# Fitting a nanobody to a Nocardia NTF2 family protein

The surface this nanobody covers belongs to a nuclear transport factor 2 family protein from Nocardia. A short, glycine-rich loop runs into a strand, beside a helical stretch that mixes aromatic, aliphatic and charged side chains. Another strand adds more aromatic rings to the patch.

Target sequence: MGATRTRELFQQHLEYWKVGDLDGLMKDFHPDAFMISGTGVIKGLDNIRDFYAYVFEKVLPADVRAGLVFDKQQYEGDAVFSEWSGPGIVYAADTMVVRDNLKWCETFAAVYATGA

Starting nanobody: DVQLVESGGGLVNPGGSLRLSCAASGRISDDYFMGWFRQAPGKEREFVVAISWRGMKIDAVSLEGRFTISRDNAKNTVYLQINSLRPEDTAVYYCASIDFGDLFTLNVDSPDSYWGQGTLVTVSS

Structure prediction before any mutation:
Amino acid sequence: MGATRTRELFQQHLEYWKVGDLDGLMKDFHPDAFMISGTGVIKGLDNIRDFYAYVFEKVLPADVRAGLVFDKQQYEGDAVFSEWSGPGIVYAADTMVVRDNLKWCETFAAVYATGA
Amino acid sequence: DVQLVESGGGLVNPGGSLRLSCAASGRISDDYFMGWFRQAPGKEREFVVAISWRGMKIDAVSLEGRFTISRDNAKNTVYLQINSLRPEDTAVYYCASIDFGDLFTLNVDSPDSYWGQGTLVTVSS
């Protein structure tokens, strides 16, 4: 698969993230996709879509998204590691893994500002 | 505001199954999850599984798929199917209604969350 496809998918993913385009974000997810965080696992496209919808509505509305900073992206084969921060978020990191030329697995973790 | 009532706990043999129910009275917002936590004797309460009003599911990684949540919005009820029960699953199981942010930070003491009184599941050894 190579880093070129991984870079294309993740850069497109970030652009849809920045504008809050849920339909665009869900484009090119693997049918068996899942997400993992410290709380647990989110499996399947309907669940992933609902997760992002909640995030855009309650966690990262447009005014918060305007302040996000995407600090670093590191690519290796079918994987990318990304660091970011923003209002109320001290540090966040995501890993995206590509399978069959589609976004297959995403992990995420964040450190939130205390007293928020 | 909201009251949560669990049922279905009891004594089971290892390898058995149980189905827990949690009925909610009152309105639960569509940005809240209903779900299950458990607390074994001498241990901290731990997250098991949750489901949103729209059916989004979150499962604790350590449970190996043995726990399945479902939701009946018309009855304001969630169900927890527990399969292949093991002695370490012995705990009081608590139903909860908790918002998205509190769930993803495991802020279980939020004043906006609601908790049932718990139902005891005992797996004999």

Residues are numbered sequentially along each chain, with no antibody scheme. At the start, the binder's CDR2 lies along the target's Gly40, Val41 and Ile42. CDR3 reaches Thr39 in the target's loop, Phe51 and Tyr54 in its helix, and Phe108 and Tyr112 in the other strand, while CDR1 meets target Lys58.

Every structure and outcome here is a computer prediction, with nothing measured in a lab.

## 1. Phe100→Ser + Thr105→Tyr

Swapping in Phe100→Ser + Thr105→Tyr is predicted to leave a far weaker binder. In the starting CDR3, Phe100 rests against target Phe51, Tyr54, Val55 and Val59, and Thr105 touches target Tyr112. The variant cannot be placed reliably on the target. A small, polar serine probably covers that greasy patch poorly, though the bulky tyrosine may share the blame. The starting design stays.

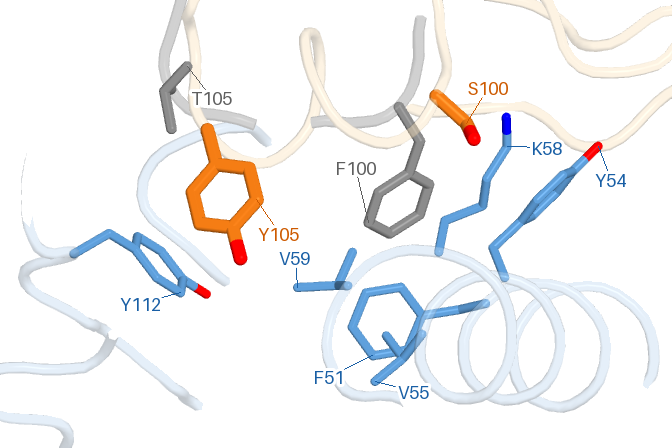
Phe100→Ser + Thr105→Tyr, with old side chains in gray, new ones in orange, and target residues including Phe51, Tyr54 and Tyr112 in blue. Throughout, dashed lines are the polar contacts of just the one model drawn; some don't hold up in repeat predictions, and the text doesn't count them.

## 2. Asp30→Glu + Leu103→Phe

Were the binder to take on Asp30→Glu + Leu103→Phe, the expected result would be better binding. In CDR1, Asp30 has no stable partner, whereas Glu30 makes a backbone hydrogen bond to target Tyr54. Binder Ser52 also gains a hydrogen bond to that tyrosine. In CDR3, Phe103 keeps leucine's packing and backbone hydrogen bond with target Thr39. Either mutation could be responsible, and both carry forward.

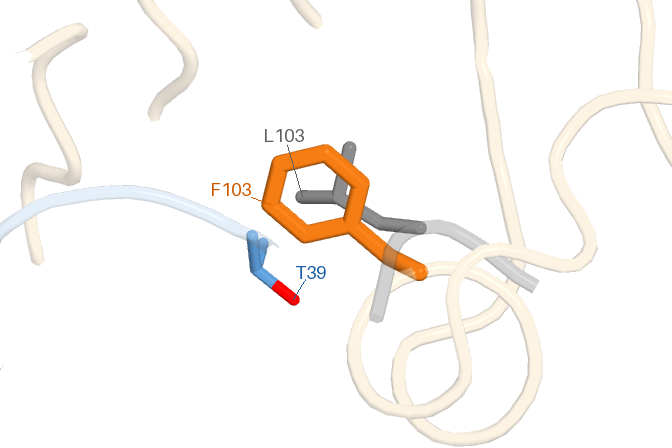
Leu103→Phe beside target Thr39.

## 3. Ser52→Arg + Thr105→Val

Ser52→Arg + Thr105→Val appears highly detrimental to predicted binding. Beforehand, CDR2's Ser52 touches and hydrogen-bonds to target Tyr54, and Thr105 meets target Tyr112. Afterward, no convincing complex emerges. Arginine may be too long for serine's place, or the hydroxyl that valine lacks may matter. Neither is kept.

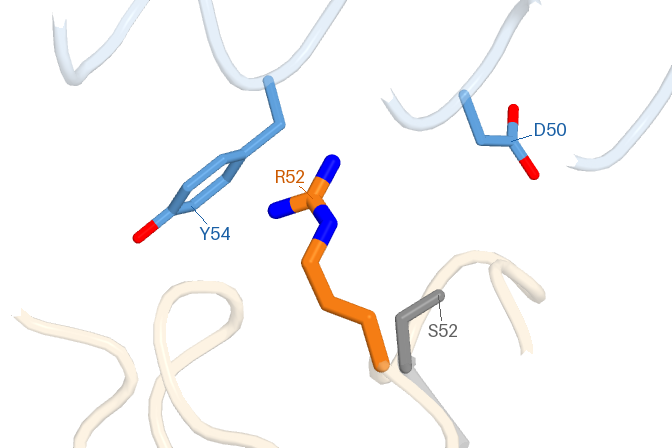
Ser52→Arg near target Asp50 and Tyr54.

## 4. Asp59→Ser + Leu106→Gln

Introducing Asp59→Ser + Leu106→Gln is predicted to make a stronger binder. CDR2's position 59 bonds to target Val41 backbone to backbone, and serine preserves that link. In CDR3, Gln106 only grazes target Gly38 and Thr39, where leucine packs, while binder Ile58 gains contact with Thr39. A polar side chain may suit this loop, but the contacts offer no clear explanation. This becomes the best design so far.

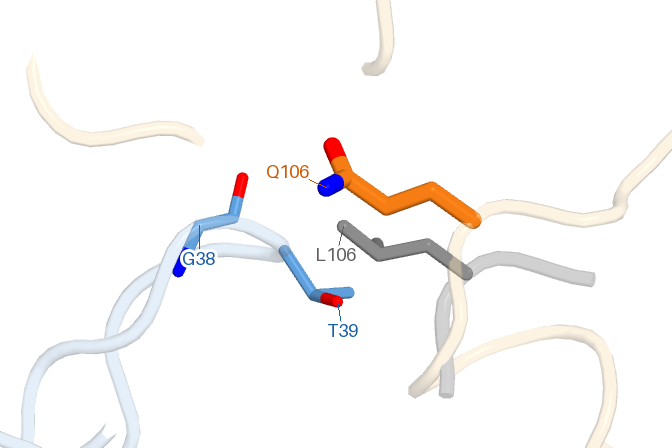
Leu106→Gln beside target Gly38 and Thr39.

## 5. Ile58→Val + Gly101→Val

With Ile58→Val + Gly101→Val, modelled binding would improve. In CDR2, Val58 still touches target Gly40 and Ile42 but trades Thr39 for Val41. In CDR3, Val101 reaches target Val59 and Tyr112, where glycine makes no lasting contact. Binder Phe47 and Phe104 also pick up target Thr39 and Ser37, respectively. Covering more hydrophobic surface plausibly helps, and both valines are adopted.

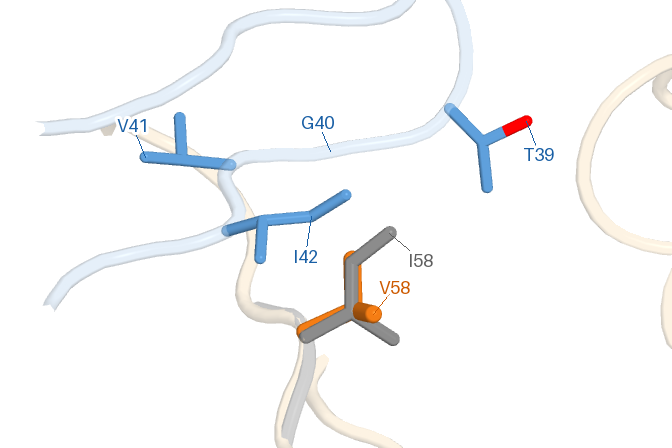
Ile58→Val alongside target Thr39, Gly40, Val41 and Ile42.

## 6. Lys57→Asn + Phe100→Trp + Phe104→Met + Gln106→Arg

This combination looks detrimental to computed binding. Asn57, Trp100 and Arg106 keep their predecessors' contacts. Met104 retains target Phe51 and engages Thr39, but gives up phenylalanine's contacts with target Ser37, Ile42 and Phe108. Other packing slips too, including binder Val101 against target Val59. A flexible methionine may fill this site less well than a flat ring, though its effect is not isolated. The variant is dropped.

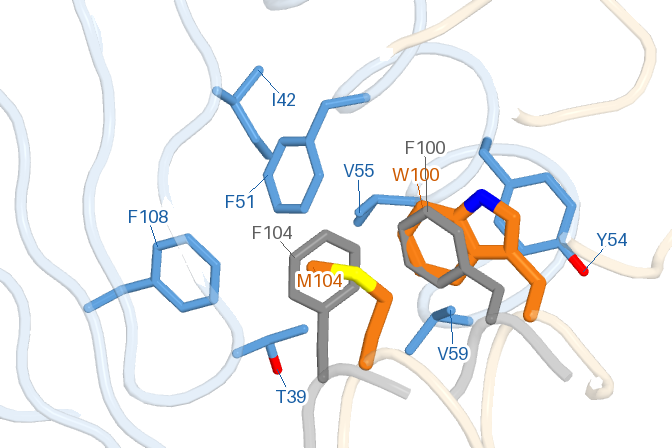
Phe104→Met + Phe100→Trp among target residues including Ile42, Phe51, Tyr54 and Phe108.

## 7. Phe100→Gln + Val101→Ala + Phe103→Tyr + Phe104→Leu

Swapping in these CDR3 mutations is expected to weaken the binder greatly. Gln100 hydrogen-bonds to target Tyr54 but leaves Phe51, Val55 and Val59. Ala101 touches target Lys58 instead of Val59 and Tyr112, Leu104 moves off Ile42 and Phe108 toward the target's helix, and Tyr103 stays by target Thr39. Reduced hydrophobic coverage is the likely cost, and the best design so far stands.

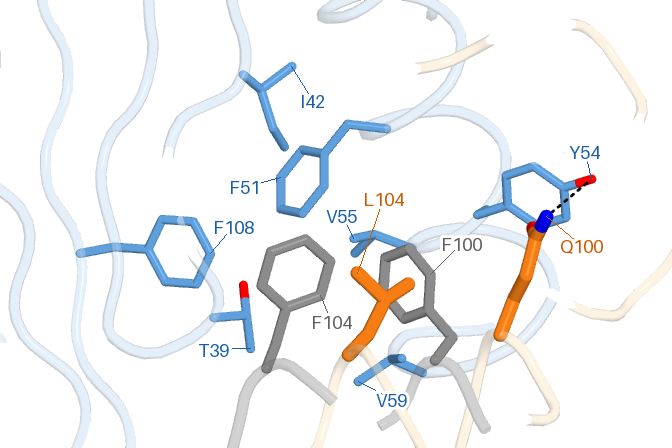
Phe104→Leu + Phe100→Gln with target residues including Phe51, Tyr54, Val59 and Phe108.

## 8. Arg54→Tyr + Ser59→Asp + Phe100→Trp + Asp102→Lys

Were the binder to adopt this set, predicted binding would improve. Trp100 lays a larger ring on target Phe51, Tyr54, Val55 and Val59, perhaps covering them more fully than phenylalanine. Binder position 54 still only brushes target Asp50, Asp59 keeps the backbone bond to target Val41, and position 102 remains without a steady partner. Meanwhile, binder Asp31 gains a hydrogen bond to target Tyr54 and loses packing against Lys58. No single mutation can claim the gain, and all carry forward.

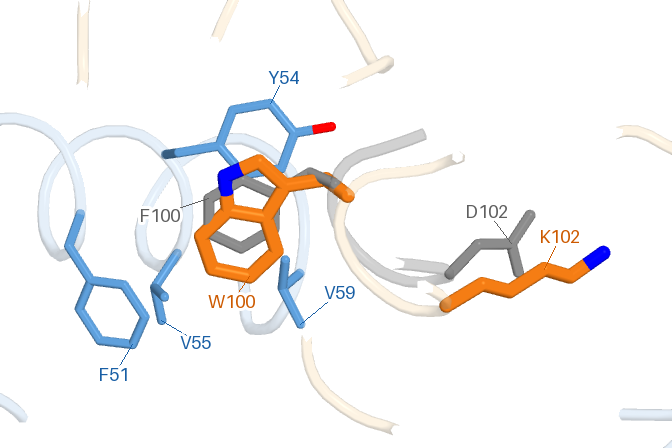
Phe100→Trp + Asp102→Lys with target Phe51, Tyr54, Val55 and Val59.

## 9. Glu30→Met + Met56→Thr + Lys57→Asn + Phe104→Leu

Together these appear severely harmful to modelled binding. Methionine cannot reproduce Glu30's salt bridge with target Lys58. Threonine is shorter than Met56, which spans target Ile42, Asn47, Asp50 and Phe51, and leucine lacks Phe104's ring. Lys57 bonds to target Asn47 through its backbone, so its replacement may matter less. With no trustworthy placement of the variant, these remain inferences. Nothing is retained.

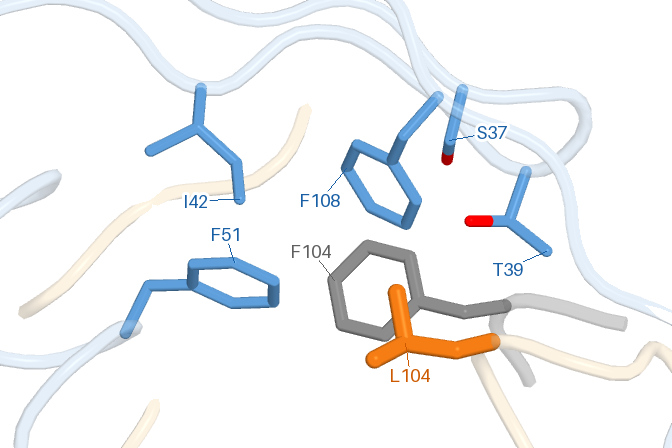
Phe104→Leu amid target Ser37, Thr39, Ile42, Phe51 and Phe108.

## 10. Phe103→Ala + Gln106→Ala

Putting in Phe103→Ala + Gln106→Ala is predicted to yield a much weaker binder. Both original side chains lean on the target's loop, Phe103 at Thr39 and Gln106 at Gly38 and Thr39. The alanine version finds no dependable binding position, suggesting that methyl groups are too small to hold this loop. It is set aside.

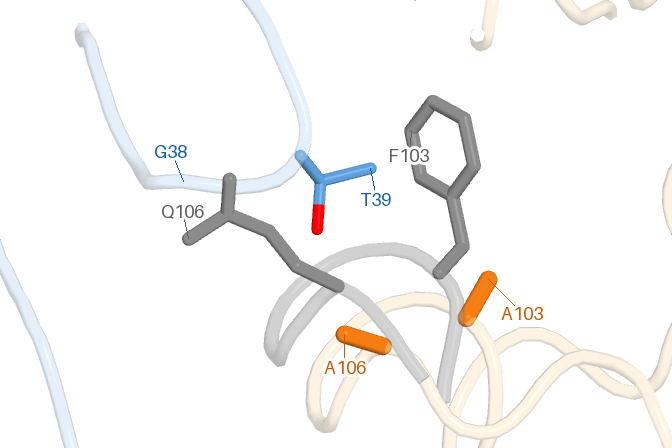
Phe103→Ala + Gln106→Ala next to target Gly38 and Thr39.

## 11. Val101→Tyr + Gln106→Thr

Taking on Val101→Tyr + Gln106→Thr would bring a loss of computed binding. Tyr101 still meets target Val59 and Tyr112, and Thr106 still meets Gly38 and Thr39, so the local contacts explain little. Binder Met56 does lose target Ile42, possibly because the new shapes nudge the fit. The best design so far is unchanged.

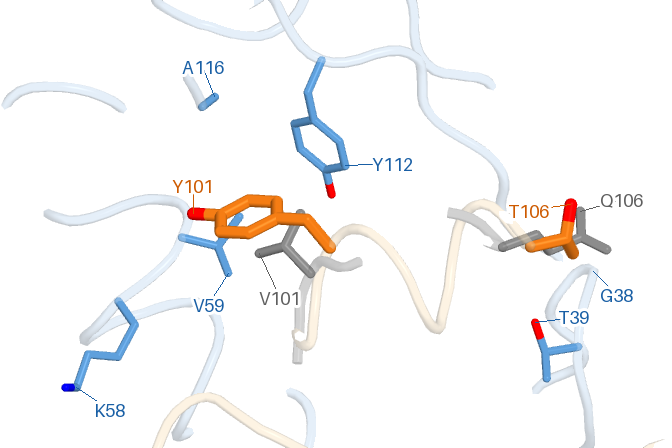
Val101→Tyr + Gln106→Thr with target residues including Gly38, Thr39, Val59 and Tyr112.

## 12. Trp100→Phe + Val101→Gly + Thr105→Ser + Gln106→Leu

This set appears very damaging to predicted binding. Phe100, Ser105 and Leu106 keep the same target partners, but Gly101 has no side chain to reach target Val59 and Tyr112. Binder Asp31 also exchanges its hydrogen bond to target Tyr54 for packing against Lys58. Smaller residues at 100, 101 and 105 probably leave CDR3 fitting more loosely. The variant is discarded.

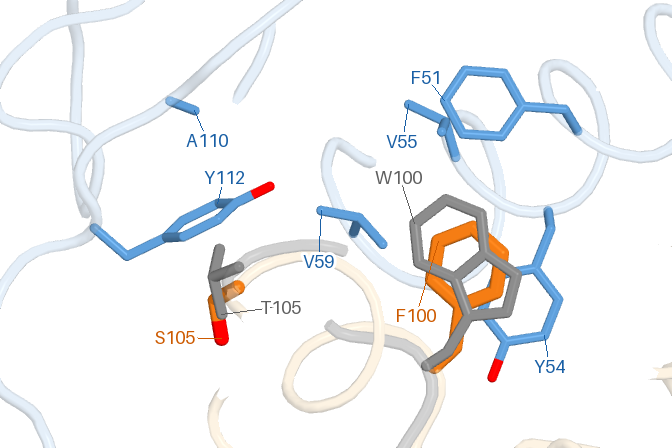
Trp100→Phe + Thr105→Ser near target residues including Phe51, Tyr54, Ala110 and Tyr112.

## 13. Asp31→Ser + Asp59→Asn + Trp100→Ile + Val101→Phe

Making these swaps is expected to leave a far weaker binder. Ile100 touches only target Tyr54, abandoning the rest of tryptophan's patch. Ser31 also rests on that tyrosine, and the salt bridges from binder positions 30 and 31 to target Lys58 disappear. Asn59 and Phe101 keep their contacts, with Phe101 adding a backbone bond to target Tyr54, but this apparently cannot offset the lost packing and charge pairing. None carries forward.

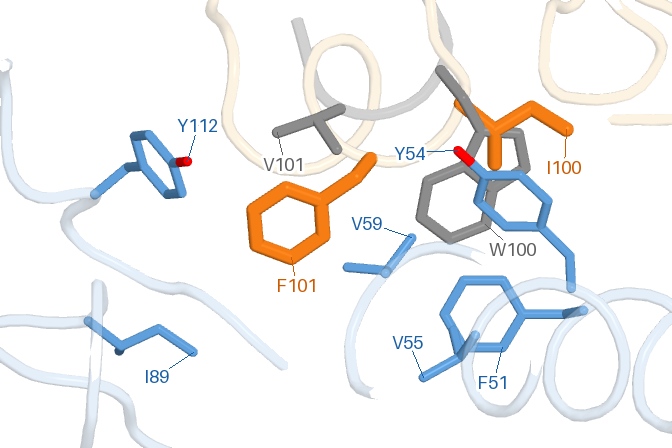
Val101→Phe + Trp100→Ile with target residues including Phe51, Tyr54, Val59 and Tyr112.

## 14. Asp31→Gly + Phe103→Val

Were the binder to carry Asp31→Gly + Phe103→Val, modelled binding would fall sharply. Glycine removes the carboxylate that links Asp31 to target Tyr54 and Lys58, while valine offers target Thr39 less surface than Phe103. Either loss could matter, and the resulting complex is too uncertain to inspect. Both mutations are rejected.

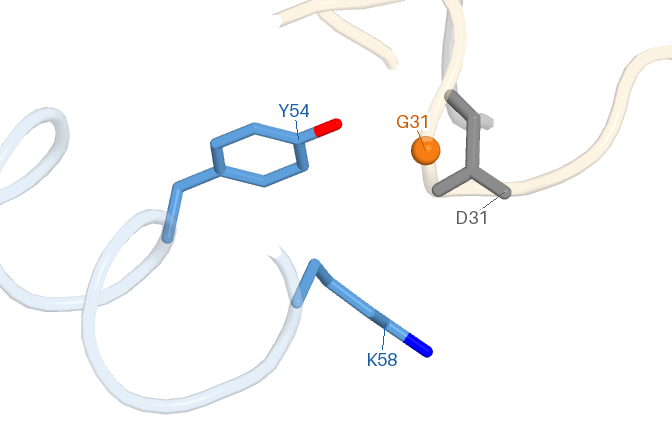
Asp31→Gly beside target Tyr54 and Lys58.

## 15. Met56→Arg + Asp59→Thr

Met56→Arg + Asp59→Thr looks strongly detrimental to computed binding. Arg56 hydrogen-bonds to the backbone of target Val41, replacing methionine's packing against Ile42, Asn47, Asp50 and Phe51. The nanobody shifts on the target: Thr59 loses the backbone link to Val41, and binder Glu30 parts from target Lys58. A charged group may sit poorly in methionine's partly hydrophobic site. The best design so far remains.

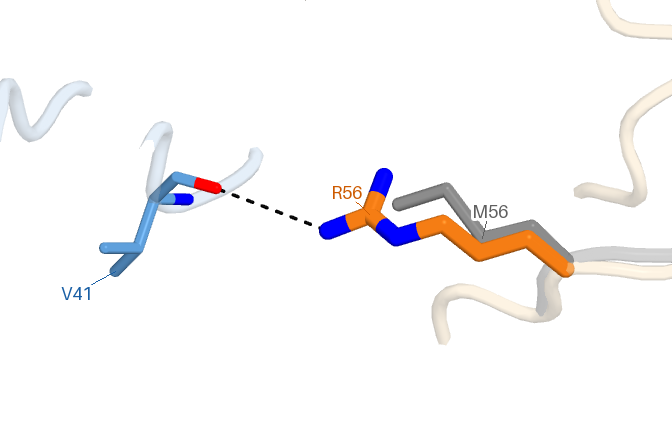
Met56→Arg near target Val41, with the previous binder overlaid on the new pose.

## 16. Glu30→Asp + Asp59→Ser + Phe104→Leu + Thr105→Tyr

Swapping in this group is predicted to weaken binding greatly. Asp30, Ser59 and Tyr105 keep their links to target Lys58, Val41 and Tyr112, respectively. Leu104, however, merely skims target Thr39 and Tyr112, leaving the site around Ile42, Phe51 and Phe108. Binder Asp31 loses its bond to target Tyr54, and Trp100 loses target Val55. The missing ring at 104 is a likely cause, though crowding by Tyr105 could contribute. The variant is not kept.

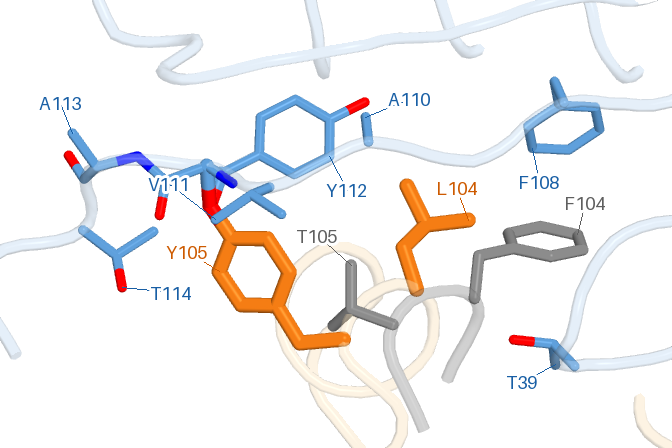
Phe104→Leu + Thr105→Tyr with target residues including Thr39, Phe108 and Tyr112.

## What this target wants from a binder

The best design overall is variant 8, predicted to bind far better than the start, with a confidently modelled interface. It carries Asp30→Glu + Arg54→Tyr + Ile58→Val + Phe100→Trp + Gly101→Val + Asp102→Lys + Leu103→Phe + Leu106→Gln.

Final nanobody: DVQLVESGGGLVNPGGSLRLSCAASGRISEDYFMGWFRQAPGKEREFVVAISWYGMKVDAVSLEGRFTISRDNAKNTVYLQINSLRPEDTAVYYCASIDWVKFFTQNVDSPDSYWGQGTLVTVSS

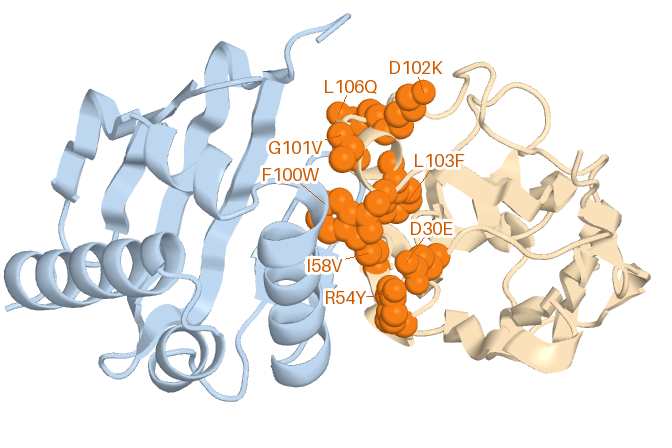
The final complex, with the target in pale blue, the binder in pale orange, and side chains that differ from the start as orange spheres.

The predictions favor an aromatic, hydrophobic CDR3. That means a large ring at 100 on the target's helix, valine at 101 against target Val59 and Tyr112, phenylalanine at 103 on Thr39, and phenylalanine at 104 among Ile42, Phe51 and Phe108. Binder Thr105 and Gln106 complete the contact with the target's Tyr112 and loop.

In CDR1, they favor acidic residues at 30 and 31, facing target Lys58. In CDR2, they favor methionine at 56 between the target's strand and helix, a compact valine at 58, and a backbone bond from 59 to target Val41, which aspartate and serine both supply.

Because mutations always come in groups here, each preference is an inference. Still, the predictions argue against removing the rings at 100, 103 or 104, replacing Met56 or Thr105, or neutralizing the acidic pair in CDR1.